Engineer: The target is a DUF3343 domain-containing protein from Intestinibacter.

Target sequence: MNEMYIISFNSTHQAIKCDKVFGKNEMDYAVLPTPREITQSCGISIKFSIENIDNVKEIIDENQIEYKGMYKIFKQDGKKQVEEIN

Starting nanobody, numbered sequentially along the chain: EVQLVESGGGLVQPGGSLRLSCAASGYTDSIYLTGWYRQAPGKGREFVAAILRRGTTVYADSVKGRFTISRDNSKNTVYLQMNSLRAEDTAVYYCAAFLDDEKYSDYWGQGTQVTVSS

Structure prediction before any mutation:
Amino acid sequence: MNEMYIISFNSTHQAIKCDKVFGKNEMDYAVLPTPREITQSCGISIKFSIENIDNVKEIIDENQIEYKGMYKIFKQDGKKQVEEIN
Amino acid sequence: EVQLVESGGGLVQPGGSLRLSCAASGYTDSIYLTGWYRQAPGKGREFVAAILRRGTTVYADSVKGRFTISRDNSKNTVYLQMNSLRAEDTAVYYCAAFLDDEKYSDYWGQGTQVTVSS
Repeated sequence: MNEMYIISFNSTHQAIKCDKVFGKNEMDYAVLPTPREITQSCGISIKFSIENIDNVKEIIDENQIEYKGMYKIFKQDGKKQVEEIN
Repeated sequence: EVQLVESGGGLVQPGGSLRLSCAASGYTDSIYLTGWYRQAPGKGREFVAAILRRGTTVYADSVKGRFTISRDNSKNTVYLQMNSLRAEDTAVYYCAAFLDDEKYSDYWGQGTQVTVSS
């Protein structure tokens, strides 16, 4: 699969909080640059595995992490596509 | 509580290189992320690169492969090595420190001008 899933944030502080919490909980995640297509967000995003989305959402709620949205990033005909997921 | 001073800006030809420095002083132990941002005239501030306390680096797509962020903990200094500079890299470059203290404080330098021009 040539796709990935990310969480974007309205502030760098929330991105830092998410990184700290996911690290503490030994989540399978990575820190990535926010795609240009996602406007009005900080430049740092968190990549997660879609298989873990329920656990990701649970951890976010338990730690009161505020985020802008969750997105699917994939290529279609060599062109990057960004779709928000709920 | 944290002071940041950028240096290393200047005028350079396209294809040239510059190294920016961000020297931190004060209570630096709580810095979680140090980043470089830039602002061209009439535009909003744009993320360039960051280095986390644990050493992870993040780069905006527009600079990936050309810019390298690094840190010398003995000098409390973060560097941005800028290679293969282009006219669109012209901007004021700001260093920022984001802390993991109770308030999630952030501190910003005054900026250093980078001009890429023939």

Analyst: Every structure and binding effect here is predicted by computation, and none is measured.

Engineer: What does L33S, in the nanobody's CDR1, do in the first round?

Analyst: It comes out behind in the prediction. Leucine rests against target I16 and I44, whereas the serine variant has no reliable pose. A small polar group probably leaves those greasy side chains poorly covered.

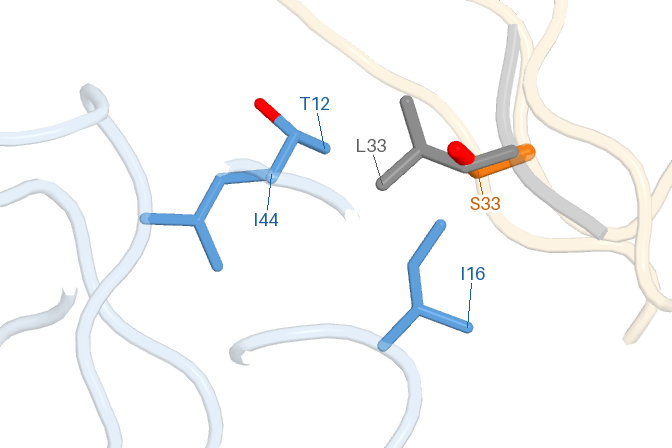
L33S overlaid on the earlier design's pose, with the old side chain gray, the new one orange and target T12, I16 and I44 blue. Throughout, dashed lines are the polar contacts of just the one model drawn; the text goes by what most predictions agree on, which may be fewer bonds.

Engineer: And V58M, in CDR2?

Analyst: The prediction puts it behind the parent sequence. Valine nestles against V31, L32 and P33 on a target strand. With methionine the docking is uncertain, perhaps because a long, flexible chain fits there less neatly.

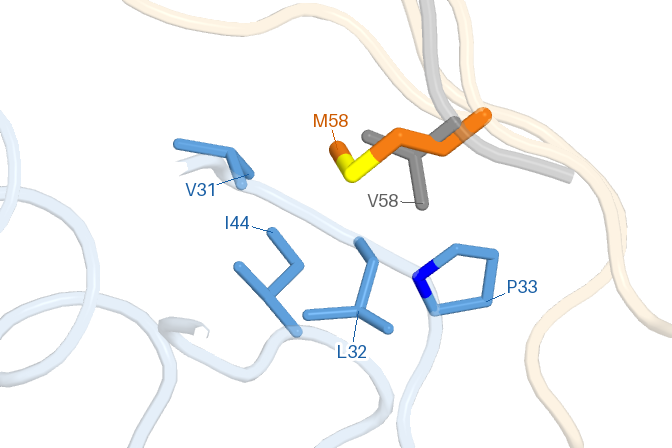
V58M with target V31, L32, P33 and I44.

Engineer: How does Y104L fare in CDR3?

Analyst: It comes out level, so tyrosine stays. Tyrosine lies against target H13 and K17. Leucine gives up K17 but keeps H13 and hydrogen-bonds to it through the backbone, while binder F98 also reaches H13. These changes may cancel.

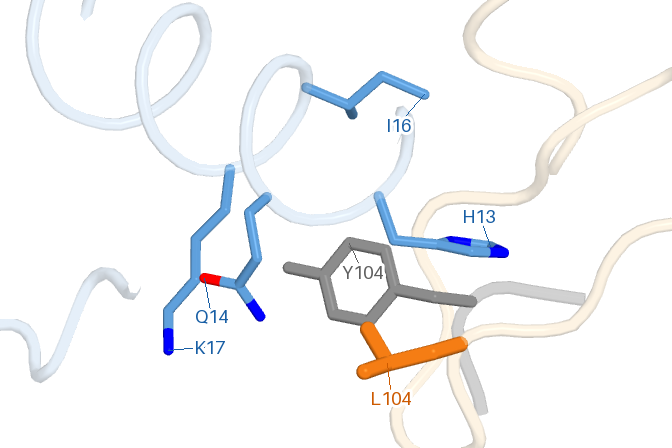
Y104L with target H13, Q14, I16 and K17.

Engineer: What about R54L, in CDR2?

Analyst: That substitution falls behind in the prediction. Arginine forms a salt bridge with D19 on the target helix. Leucine has no charge to offer, a likely reason the complex is no longer confidently modelled.

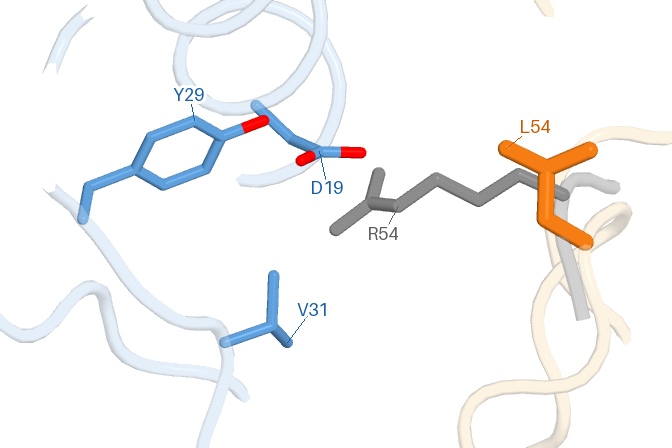
R54L with target D19, Y29 and V31.

Engineer: Suppose we return to CDR1 with L33Y?

Analyst: It comes out far behind, with no dependable predicted pose. The ring may be too bulky for leucine's place against target I16 and I44. Together with serine, it suggests a need for a medium-sized hydrophobic side chain.

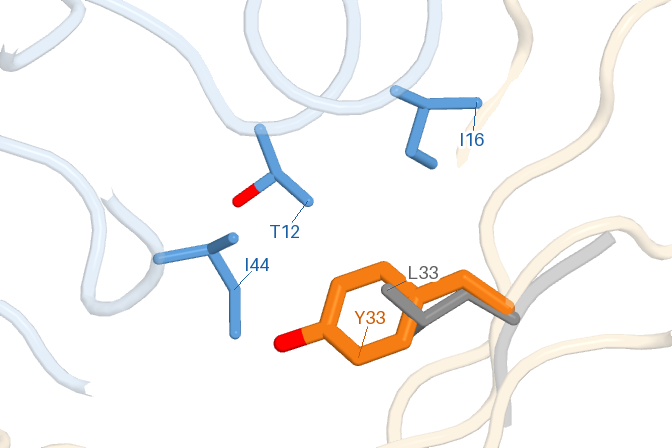
L33Y with target T12, I16 and I44.

Engineer: What happens with Y104F?

Analyst: Phenylalanine ends up behind in the prediction. The parent's contacts with target H13 and K17 give way to an uncertain pose. Only a hydroxyl is removed, yet leucine also lacks it and holds level, so the contacts don't explain this.

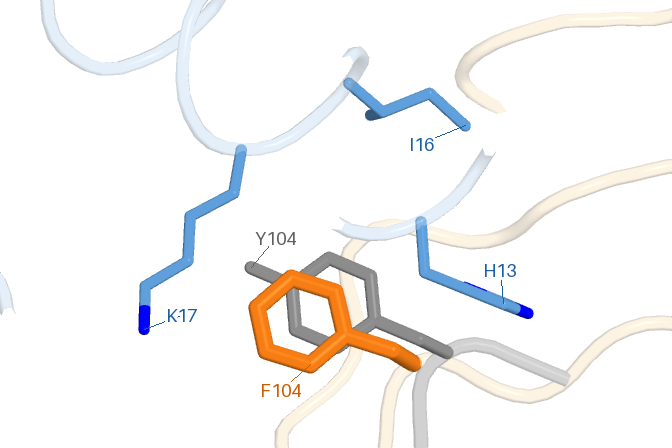
Y104F with target H13, I16 and K17.

Engineer: And D100T, in the same loop?

Analyst: The parent sequence stays ahead of it in the prediction. Aspartate pairs with the positive charge of target K20. Neutral threonine cannot make that salt bridge, which may be why no convincing pose emerges.

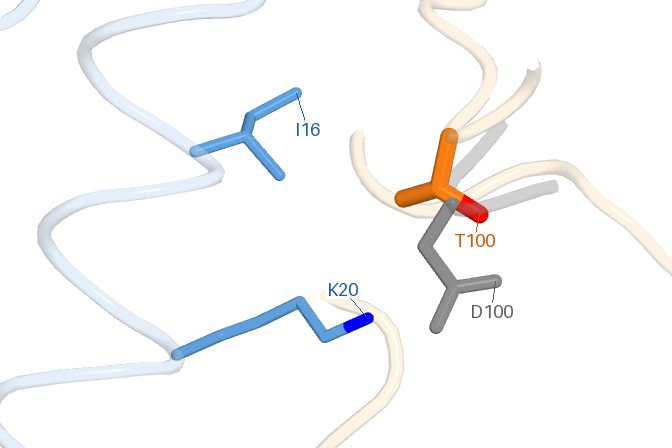
D100T with target I16 and K20.

Engineer: What does S105D do in CDR3?

Analyst: It comes out far ahead in the prediction and joins the parent sequence. Serine has no consistent target contact, and aspartate only grazes target H13, too little to explain the gain. The charge might suit the nearby lysine-bearing helix, or the loop might settle differently.

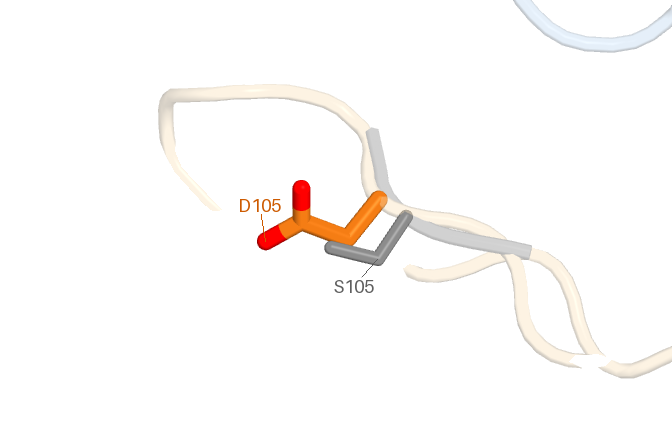
S105D, with no target residue near enough to draw.

Engineer: With that in place, how does L52Y do in CDR2?

Analyst: The prediction leaves it far behind. Leucine only brushes target D19 and V31, yet tyrosine yields no trustworthy pose. A lightly touching position may still have little room for a ring.

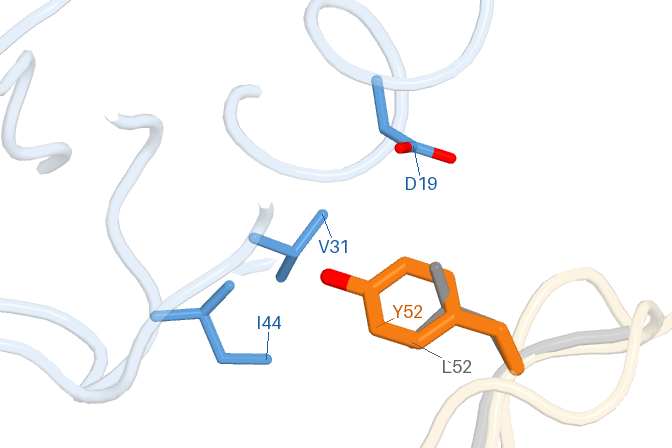
L52Y overlaid on the earlier design's pose, with target D19, V31 and I44.

Engineer: What about A50V, nearby?

Analyst: It also lands far behind in the prediction. Valine packs against target I44, which alanine only skims, but binder F47 loses I44, and binder D106 loses its packing and hydrogen bond with target H13. The extra bulk seems to gain one contact by disturbing others.

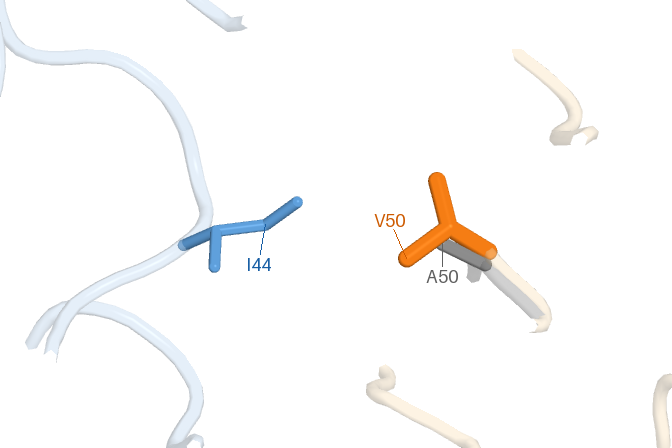
A50V with target I44.

Engineer: And R54V?

Analyst: Valine comes out far behind, without a credible predicted pose. Like leucine, it cannot replace arginine's salt bridge to target D19. Both results point to a need for a long, positively charged side chain.

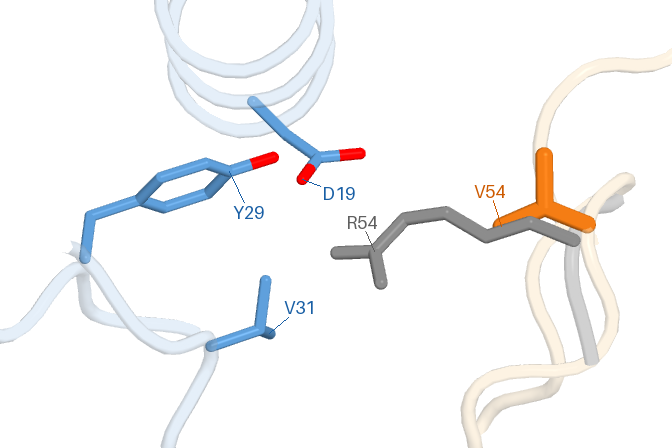
R54V with target D19, Y29 and V31.

Engineer: Where does Y104E land?

Analyst: Ahead in the prediction, so it is carried forward with S105D. In this parent, tyrosine touches target H13, I16 and K17, with a backbone hydrogen bond to H13. Glutamate keeps only the H13 packing and that bond. No salt bridge appears, so the contacts leave the gain unexplained.

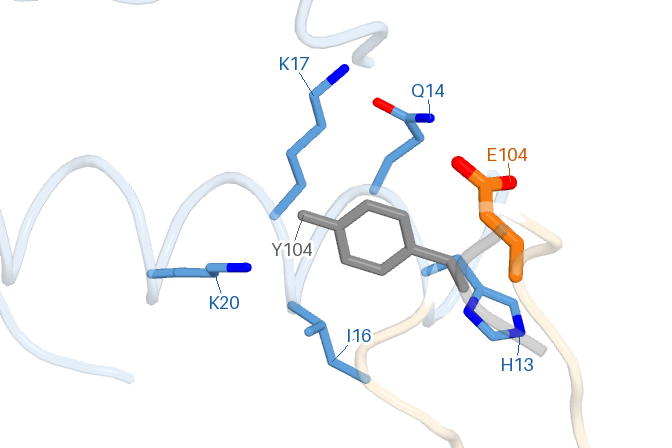
Y104E with target H13, Q14, I16, K17 and K20.

Engineer: What if that position changes again, with E104G?

Analyst: The two come out about even in the prediction, and glutamate stays. Glycine has only a glancing contact with target H13, without the hydrogen bond. Binder L33 also loses target T12, and binder F98 loses H13. Holding level despite this suggests that neither those contacts nor the charge at 104 is essential.

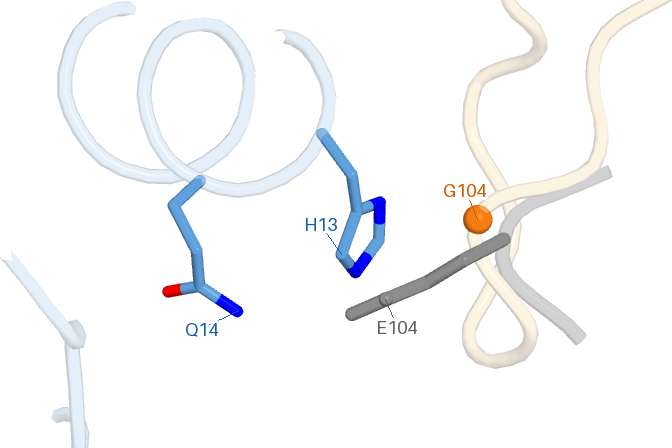
E104G with target H13 and Q14.

Engineer: How about V58Y?

Analyst: It trails far behind in the prediction, and its placement is unreliable. Valine's seat against target V31, L32 and P33 has now accommodated neither methionine nor tyrosine, which suggests it suits a compact side chain.

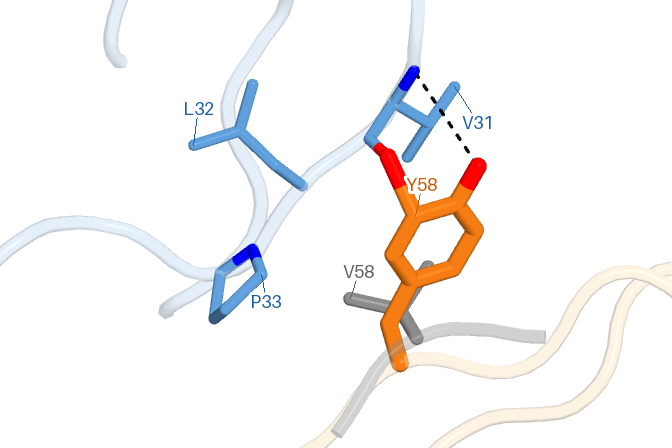
V58Y with target V31, L32 and P33.

Engineer: What does the D100W round show?

Analyst: Tryptophan comes out far behind in the prediction. It packs against target I16 and K20, whereas aspartate both touches K20 and forms a salt bridge with it. Added hydrophobic contact apparently cannot replace the charge pair, which threonine also lacks.

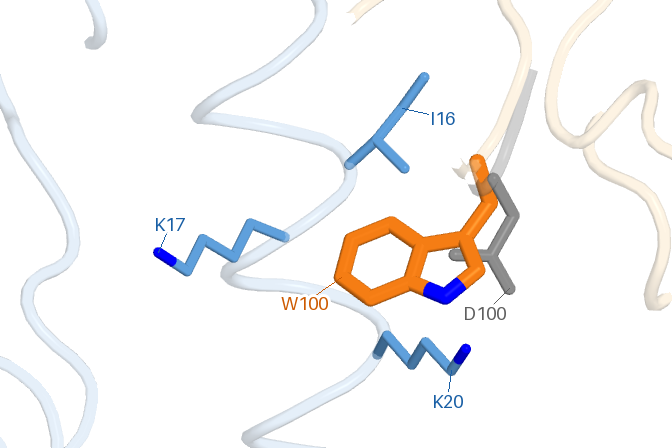
D100W with target I16, K17 and K20.

Engineer: And Y59P, in CDR2?

Analyst: Proline moves ahead in the prediction and is kept in the parent sequence. Both residues make only faint contact with target P33, so contacts don't account for it. Proline restricts the backbone and might steady the neighboring binder V58.

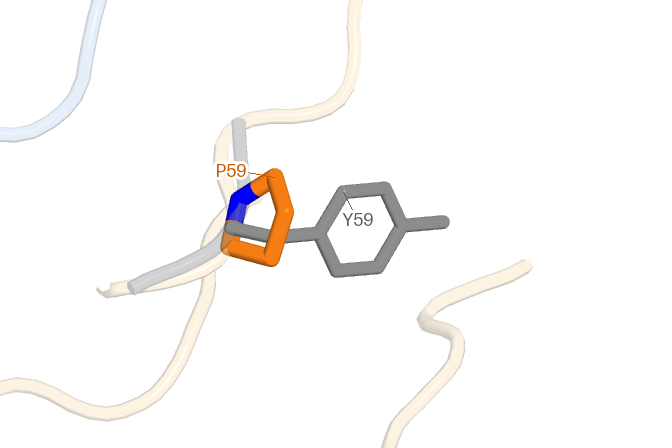
Y59P, with no target residue near enough to draw.

Engineer: What comes of L52H?

Analyst: The prediction places it far behind. Histidine hydrogen-bonds to target D19 and packs against V31, both of which leucine merely brushes, but the nanobody docks differently. As with tyrosine, a ring here may not fit the parent's binding arrangement.

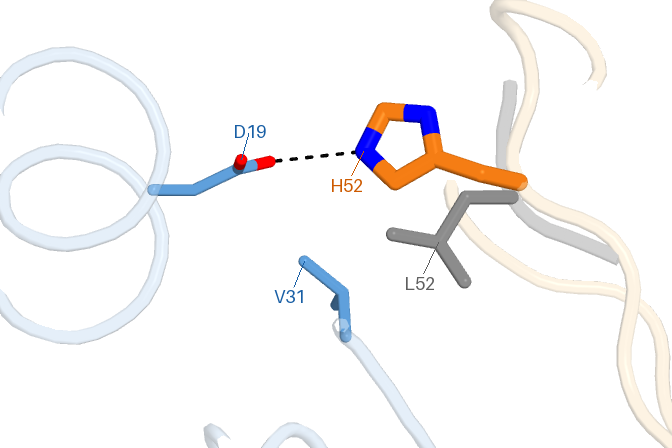
L52H, with the old binder overlaid on the new pose, beside target D19 and V31.

Engineer: How does D106T fare, in CDR3?

Analyst: It comes out neither ahead nor behind in the prediction, so aspartate remains. Both residues hydrogen-bond to target H13, suggesting that a polar partner is enough here, even without a charge.

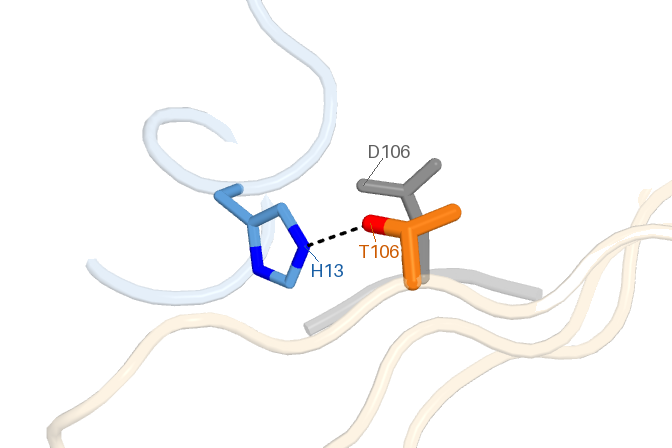
D106T with target H13.

Engineer: Which design is best overall?

Analyst: The one carrying Y59P/Y104E/S105D. It comes out far ahead of the start in the prediction, with a confidently modelled interface.

Final sequence: EVQLVESGGGLVQPGGSLRLSCAASGYTDSIYLTGWYRQAPGKGREFVAAILRRGTTVPADSVKGRFTISRDNSKNTVYLQMNSLRAEDTAVYYCAAFLDDEKEDDYWGQGTQVTVSS

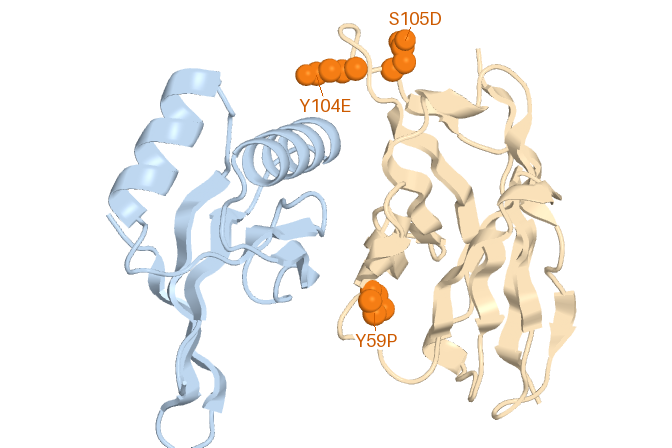
The final complex, with the target pale blue, the binder pale orange and the side chains that differ from the start as orange spheres.

Engineer: So what does this target want from a binder?

Analyst: The predictions favor closely fitted hydrophobic contacts alongside two charge pairs. Binder L33 supplies a medium-sized aliphatic side chain against target T12, I16 and I44, and compact V58 meets target V31, L32 and P33. Positive binder R54 pairs with target D19, and negative binder D100 with target K20.

Three binder aromatics also carry the modelled interface, though no round varies them. Y32 lies against target I16, D19 and K20 and hydrogen-bonds to D19, F47 covers target G43 and I44, and F98 covers target T12, H13 and I16.

Around target H13, the predictions favor aspartate at binder 105, glutamate or glycine at 104, and a hydrogen-bonding side chain at 106. They also prefer proline at 59. They argue against removing either salt bridge, putting serine or tyrosine at 33, adding bulk at 50 or 58, and placing a ring at 52 or phenylalanine at 104. The predicted gains come from positions with light or dispensable contacts, while the central packing and both charge pairs are best left intact.